# Side-chain variants of a minibinder against NosL

The target was the nitrous oxide reductase accessory protein NosL from Burkholderiales.

Target sequence: MPGSGAVRSASVAPPSPAEADVCRSILPHTYDARSGLPRHAARPIPQDARCPVCGMFPARTPRWAAQLIFDDGAAYFFDSPVSLLLYLQDVGRYSRGRLHTEVRASYVQDFETGTWLPLDSAWFVHGSDALGPMRAGNLPPFRTRSDAEAFARRHGGQILSAAPLRRALPDALRRQAPHRHGARPPGR

Starting binder sequence: MSEYERLVKIWYNLKSMQENIYKSLGIVHNSKISEKTKNKILEKLESSMGKVIGMLDDVEEELERLAQ

A model of the two together, with the target as the first chain:
């Protein structure tokens, strides 16, 4: 008899490397009007949030966490300021169908107090001995320049405001983040 | 196989390790194992991700040198 006639398992083939990669979009958290918070105010970090850039859980390292809120109230949470800044450089790469112009608010936490402040109001220390999530260098944020200077005196590094960081992240920090879609080796 | 091509193959393998660590983080986070064991495994996966990223930096730097 040709073949058993048994349907060969039309089993789902194992995912290809592209299908198994981290390119899957992480869904944003919707605004909960029952929270009592204004739509674009900083929110508590959801315990199940995953960073759309690196896939870490921001709630595990809450002092490092960052968040971004779109016009419609959808929000993403990041394990660190570096991940937030990388996301802002290429919103559409990480969140298909979203545009940078839809971003209404971005927040980081004052590293000393753990209180939220706007990204564009923060001072950062680059090149200190502080290790962020994944035990890698990062950008501890501070509410005032004076606090950032005090931190740098103890831990090293230089003070940066948000504007230069939004224009161009230092190369060492830029390479720390996995790109979720279209990741390619540096080319010939 | 050229040295450049060897490094590209290594680069892809390291990216695959990132993918597996990412998936494992999700599985462990959602598991019903004890919180103590969960935290120990998550900490090691997070550290491992940092090491993989460091290796990717090293490989990418060399790839850039060879691509000149």
């Amino acid at each position: 008899m040709p073949g058993s006639g048994a349907v060969r398992s039309a089993s789902v083939a194992p995912p290809s490397p592209a299908e198994a990669d981290v390119c899957r979009s992480i869904l944003p958290h919707t605004y909960d009007a029952r929270s009592g918070l204004p739509r674009h105010a900083a929110r508590p970090i959801p315990q199940d949030a995953r960073c759309p850039v690196c896939g870490m859980f921001p709630a595990r390292t809450p002092r490092w966490a960052a968040q971004l809120i779109f016009d419609d109230g959808a929000a993403y949470f990041f394990d660190s300021p570096v991940s937030l800044l990388l996301y802002l450089q290429d919103v559409g790469r990480y969140s298909r169908g979203r545009l940078h112009t839809e971003v209404r608010a971005s927040y980081v936490q004052d590293f000393e107090t753990g209180t939220w402040l706007p990204l564009d109001s923060a001072w950062f220390v680059h090149g200190s001995d502080a290790l962020g999530p994944m035990r890698a260098g990062n950008l501890p944020p501070f509410r005032t320049r004076s606090d950032a200077e005090a931190f740098a005196r103890r831990h090293g590094g230089q003070i940066l405001s948000a504007a230069p960081l939004r224009r161009a992240l230092p190369d060492a920090l830029r390479r720390q983040a996995p790109h979720r879609h279209g990741a390619r080796p540096p080319g010939r | 196989m050229s040295e450049y091509e060897r490094l590209v193959k290594i680069w892809y393998n390291l990216k695959s390790m990132q993918e597996n660590i990412y998936k494992s983080l999700g599985i462990v986070h959602n598991s019903k194992i004890s919180e103590k064991t969960k935290n120990k495994i998550l900490e090691k996966l997070e550290s491992s991700m940092g090491k993989v990223i460091g290796m990717l930096d090293d490989v990418e730097e060399e790839l850039e040198r060879l691509a000149q």

All structures and binding effects here were computed, and would need experiments to confirm them.

## The binder's termini and helix faces

The edit Y4→K was predicted to leave the binder holding the target about as tightly as the starting design, the initial template. Binder Y4, in helix 1, had rested against target R188 and hydrogen-bonded to the backbone of P186 and R188. Lysine only grazed target G187, suggesting that these terminal contacts contributed little. Like any variant that merely tied, this one was set aside.

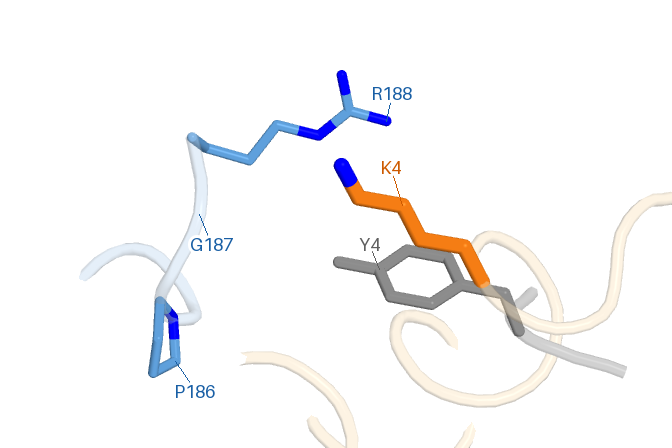
Y4→K near target P186, G187 and R188, with the old side chain gray, the new one orange and target residues blue. These views use one predicted model apiece and draw its polar contacts as dashes; the text counts only contacts that most of the models share.

For Q18→N, predicted affinity stayed flat. Glutamine had only brushed target P178, and the shorter asparagine brushed R180, so neither amide was substantially engaged.

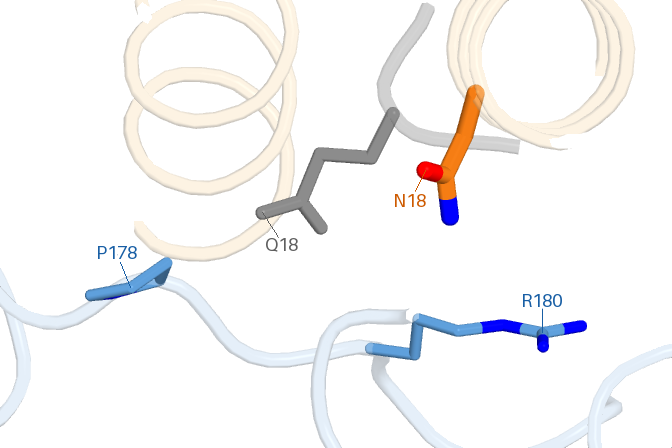
Q18→N near target P178 and R180.

With E46→V included, the binder was expected to fall far below the template. Binder E46, in helix 2, had lain against target R60 and formed a salt bridge with it. Valine cannot pair with arginine, a plausible cause, although the variant could not be placed reliably on the target.

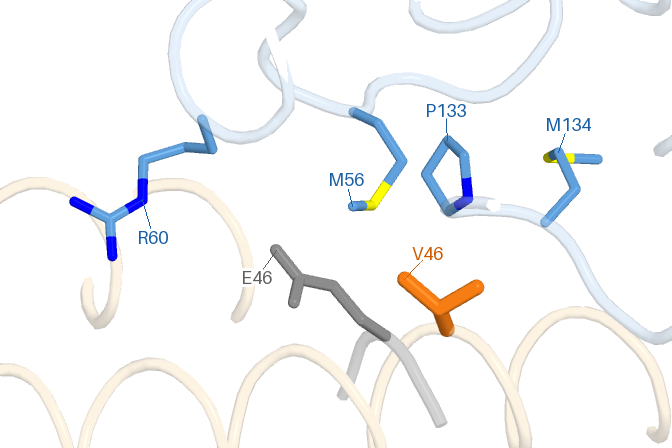
E46→V near target M56, R60 and M134.

Carrying E64→F, the binder matched the template in modelled binding strength. Glutamate had leaned on target P186, whereas phenylalanine found no lasting partner, so the original contact appeared dispensable.

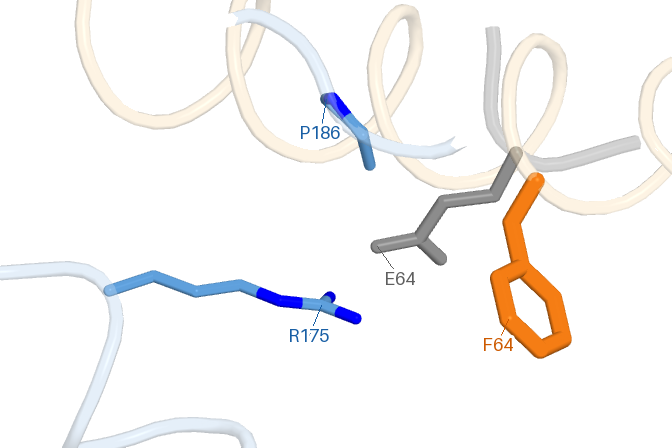
E64→F near target R175 and P186.

## Around target R60, M134 and P178

Once L42→M was introduced, binding was expected to increase, and this variant became the template. Leucine had packed against target R60; methionine kept that contact and also reached F57. Its longer, flexible chain may have fitted better between the aromatic ring and the arginine's aliphatic stem. Elsewhere, binder D57 gained a salt bridge with target R175.

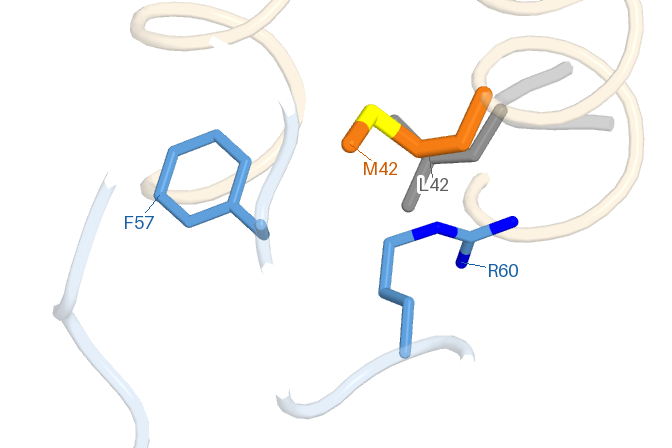
L42→M near target F57 and R60.

Q18→M left predicted binding about as tight as before. Methionine settled against target P178, where glutamine had only skimmed P178 and H179, but the added nonpolar contact brought no evident benefit, and Q18 stayed.

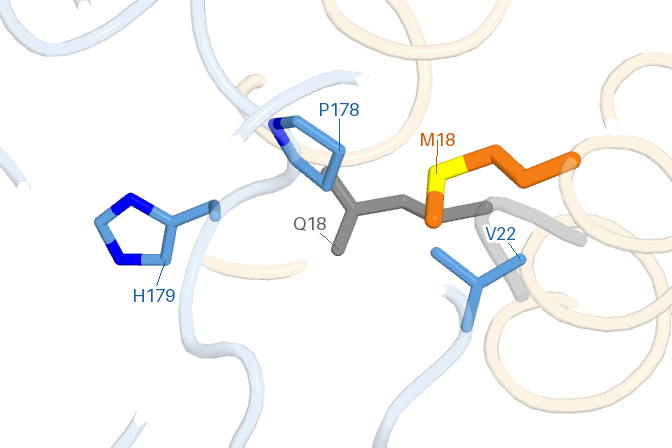
Q18→M near target V22, P178 and H179.

For H29→R together with I53→L, predicted affinity fell sharply. Binder H29 had rested on target F57, and binder I53 on target M134, Q176 and P178. An added cation or altered branching might have disturbed this packing, but no dependable arrangement of the complex emerged, and neither edit could be blamed individually.

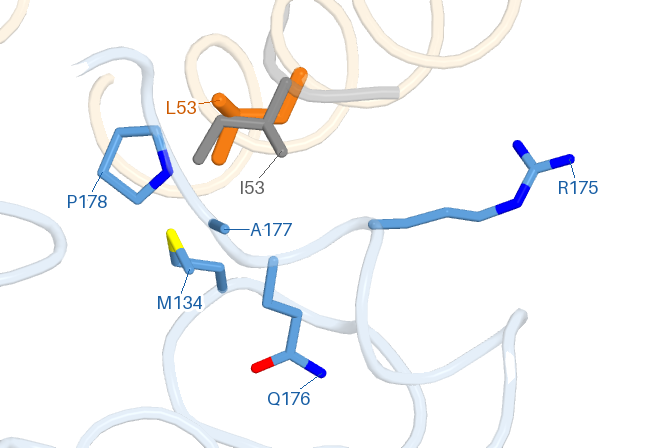
I53→L, laid onto the earlier design's pose, near target M134, Q176 and P178.

With K15→L and E43→D included, the binder was expected to outbind the template by a wide margin, and both edits were carried forward. Leucine, like lysine, scarcely reached target H179 and R180. Aspartate, however, formed salt bridges with target R60 and R135, which glutamate had only grazed, and binder E46 also paired with R135. Binder Q18 and I53 gained packing, while Y12 and Y22 lost some. The shorter acid may have suited the arginines' geometry, although its effect was not isolated.

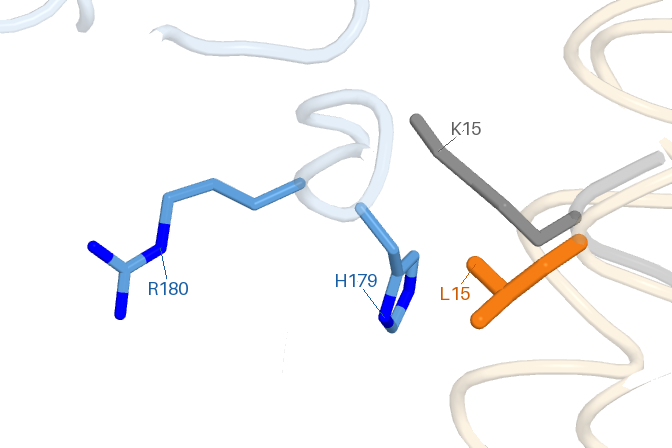
K15→L near target H179 and R180.

Carrying D43→E and E46→D, the binder formed a far weaker modelled interaction than the template. Both positions lost their salt bridges with target R60 and R135. Binder D46 instead lay against target M56 and M134 and hydrogen-bonded to the M134 backbone. Since net charge was unchanged, carboxylate placement seemed to matter, though the two edits could not be separated.

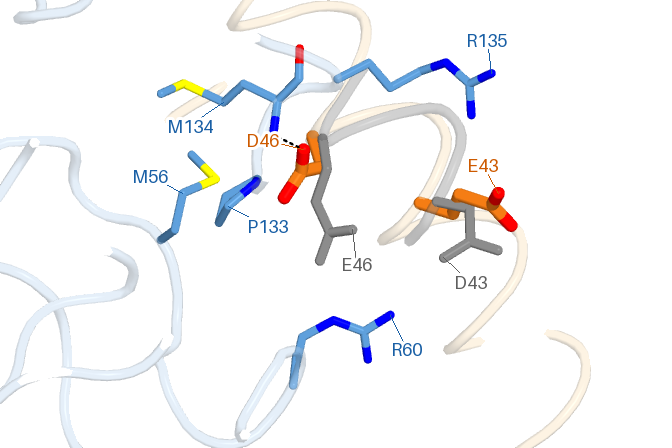
D43→E and E46→D near target R60, M134 and R135.

When E46→V was made on this newer template, binding was again expected to decrease greatly. Valine packed against target M56 and M134 but gave up the salt bridges with R60 and R135. Binder I53 also lost target M134, and binder D57 its bridge to target R175. Nonpolar contact apparently could not replace the charge pairing.

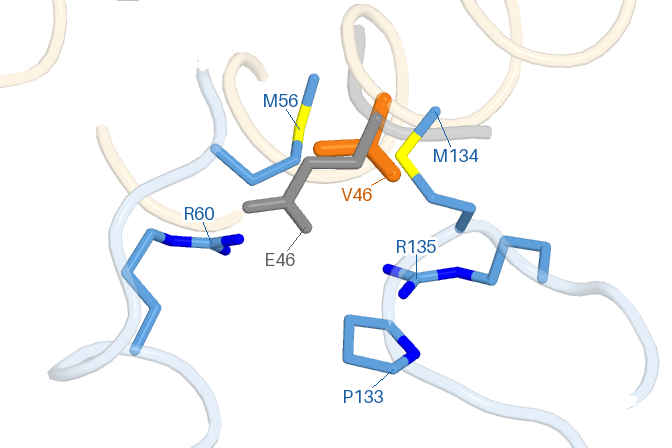
E46→V near target M56, R60, M134 and R135.

## The target's C-terminal tail and the loop around V22

W11→E was predicted to leave binding about as tight, and was not retained. Tryptophan had covered target A183, R184 and P185, whereas glutamate formed a salt bridge with R184. Binder Y4 and V8 lost contacts with the tail as L63 gained one. This stretch seemed to accept either aromatic packing or charge pairing.

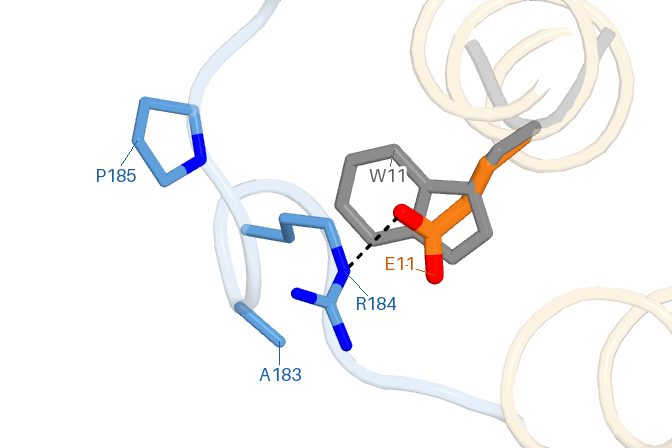
W11→E near target A183, R184 and P185.

For Q18→D, predicted affinity went down. In this template, glutamine packed against target P178 and H179 and hydrogen-bonded to the H179 backbone. Aspartate paired with target R24 instead, while binder D43 and E46 lost their bridges to target R135. Asparagine and methionine had been tolerated on earlier templates, so the cost may have reflected the new charge, or the closer engagement Q18 had since acquired.

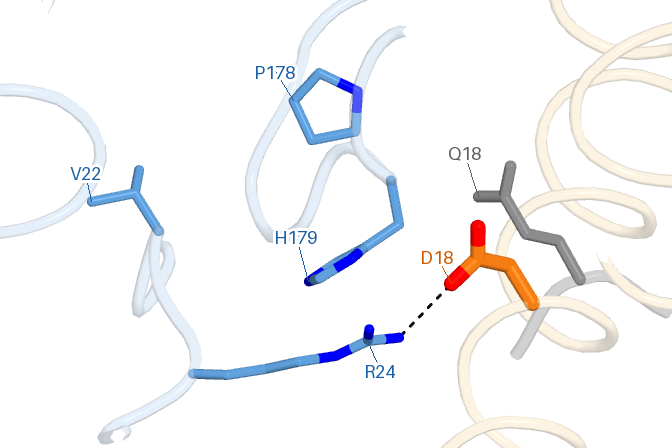
Q18→D near target R24, P178 and H179.

With A67→L included, the binder was expected to track the template closely. Alanine had contacted target G187, and leucine spread over P186 to R188. Any benefit may have been offset as binder I53 lost target M134 and binder D57 its bridge to target R175.

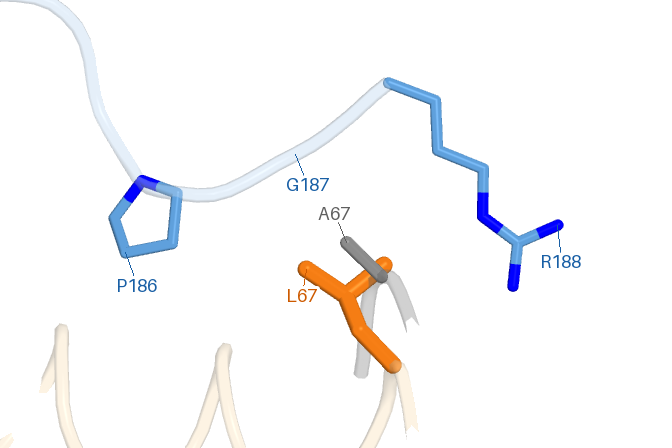
A67→L near target P186, G187 and R188.

Carrying Y22→M, the binder equalled the template in computed affinity. Tyrosine had lain against target R50 and G55, whereas methionine met target V22, C23, C54 and P178. The backbone hydrogen bond to R50 persisted, which may help explain why either large side chain served.

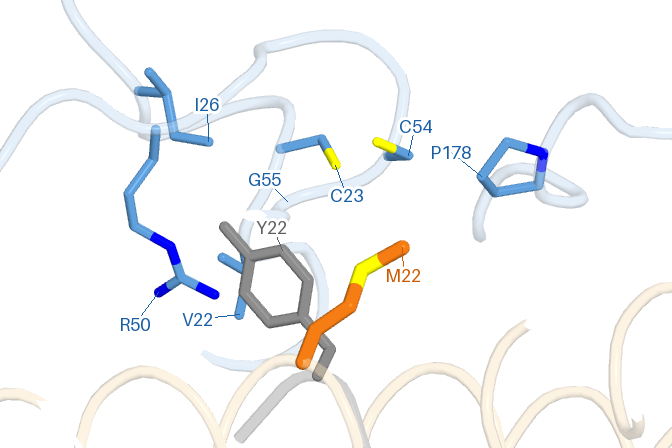
Y22→M near target V22, R50, C54 and G55.

Once E19→K and E61→D were introduced, binding was expected to stay level. Binder E19 had formed a salt bridge with target R24, while lysine hardly reached target D21 and H181. Binder E61 had lacked a steady partner, but aspartate paired with target R175. The loss and gain may have cancelled, or both may have been minor; the template was unchanged.

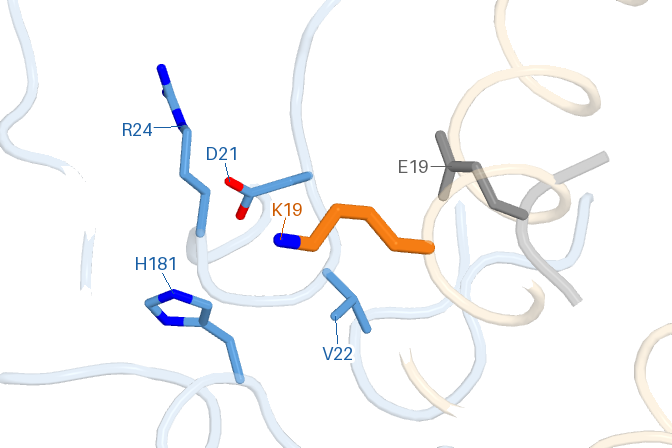
E19→K near target D21, R24 and H181.

## Helix 2 opposite target M134 and R175

I53→S was predicted to leave the binder holding the target less tightly. Isoleucine had nestled against target M134, Q176, A177 and P178, whereas serine made only glancing contact with R175 to P178. Binder Q18 also lost its packing against target H179. A small polar side chain probably left this site underfilled.

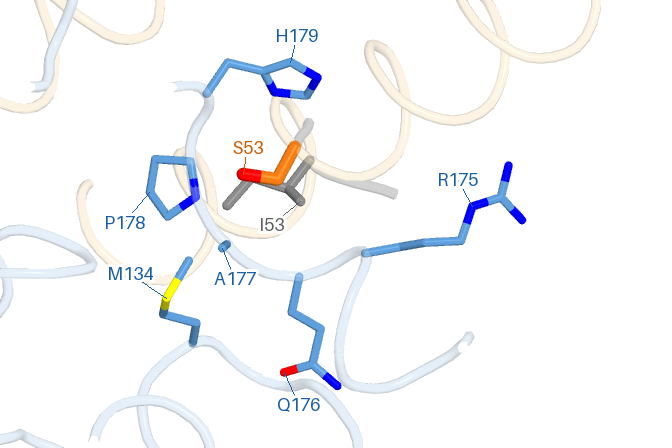
I53→S near target M134, Q176, A177 and P178.

For D57→Y, predicted affinity went up, and the variant became the template. Tyrosine gave up aspartate's salt bridge with target R175 but still packed against it, while reaching H179 and hydrogen-bonding to the A177 backbone. Binder D58 took over the pairing with R175. The ring thus appeared to add contact surface while a neighbouring acid satisfied the charge.

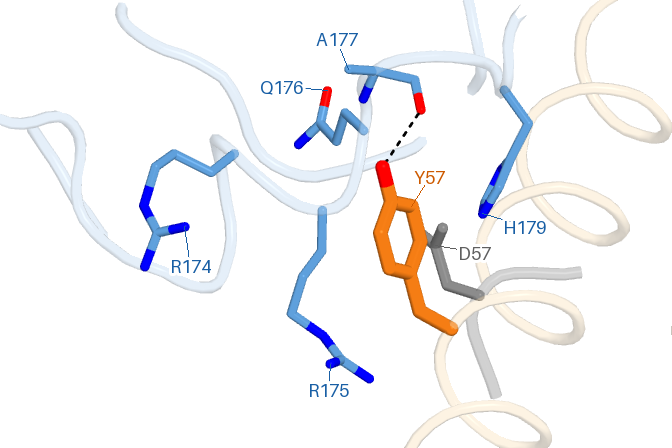
D57→Y near target R175, A177 and H179.

With E46→W and M49→A included, the binder was expected to fall far short of the template. Glutamate had bridged target R60 and R135, and methionine had covered target M56 and M134. The variant's placement was too uncertain to assign new contacts. Losing the acid was a plausible cause, given the valine variants, but tryptophan's bulk or alanine's small size could also have contributed.

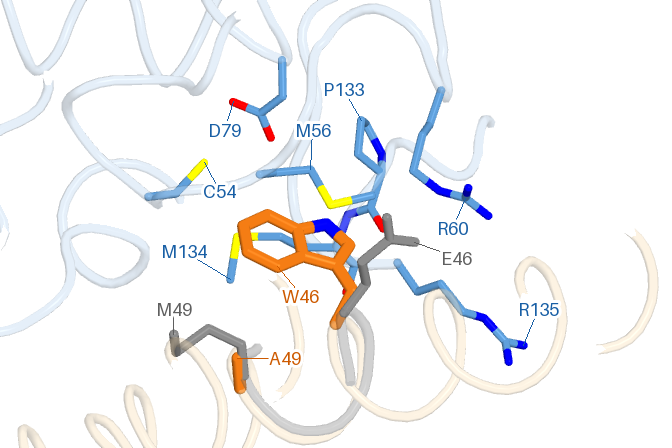
E46→W and M49→A near target M56, R60, M134 and R135.

## The interface as a whole

The best design carried K15→L, L42→M, E43→D and D57→Y. It was predicted to bind far better than the start, with a confidently modelled interface.

Final binder sequence: MSEYERLVKIWYNLLSMQENIYKSLGIVHNSKISEKTKNKIMDKLESSMGKVIGMLYDVEEELERLAQ

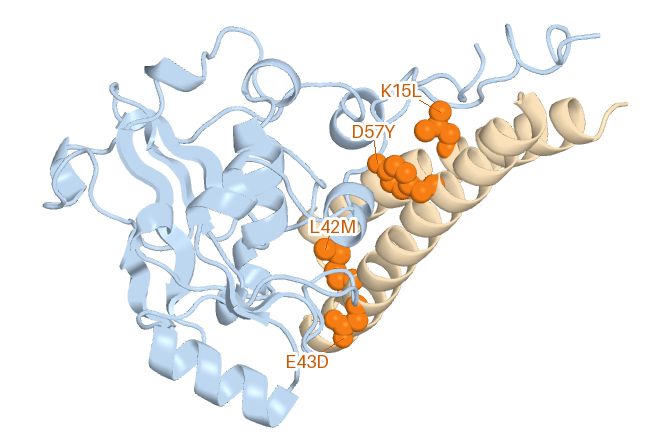
The final complex, with the target pale blue, the binder pale orange and side chains that differ from the start as orange spheres.

The predictions favoured precisely placed acids opposite target R60 and R135. Glutamate at binder position 46 had the clearest support, and aspartate at 43 was favoured in combination with L15. Around them, the models preferred methionine at 42 against target F57 and R60, isoleucine at 53 against target M134 and P178, and tyrosine at 57 against target R175 and H179, with an acid nearby to pair with R175. Binder L25, H29 and M49 covered target M56, F57 and M134, although none was varied alone.

The predictions argued against a nonpolar residue at binder position 46, exchanging the acids at 43 and 46, serine at 53, aspartate at 18, and H29→R combined with I53→L. Binder positions 4, 11, 22, 64 and 67 tolerated the replacements tried, and extra contact with the tip of the target's tail brought no predicted gain.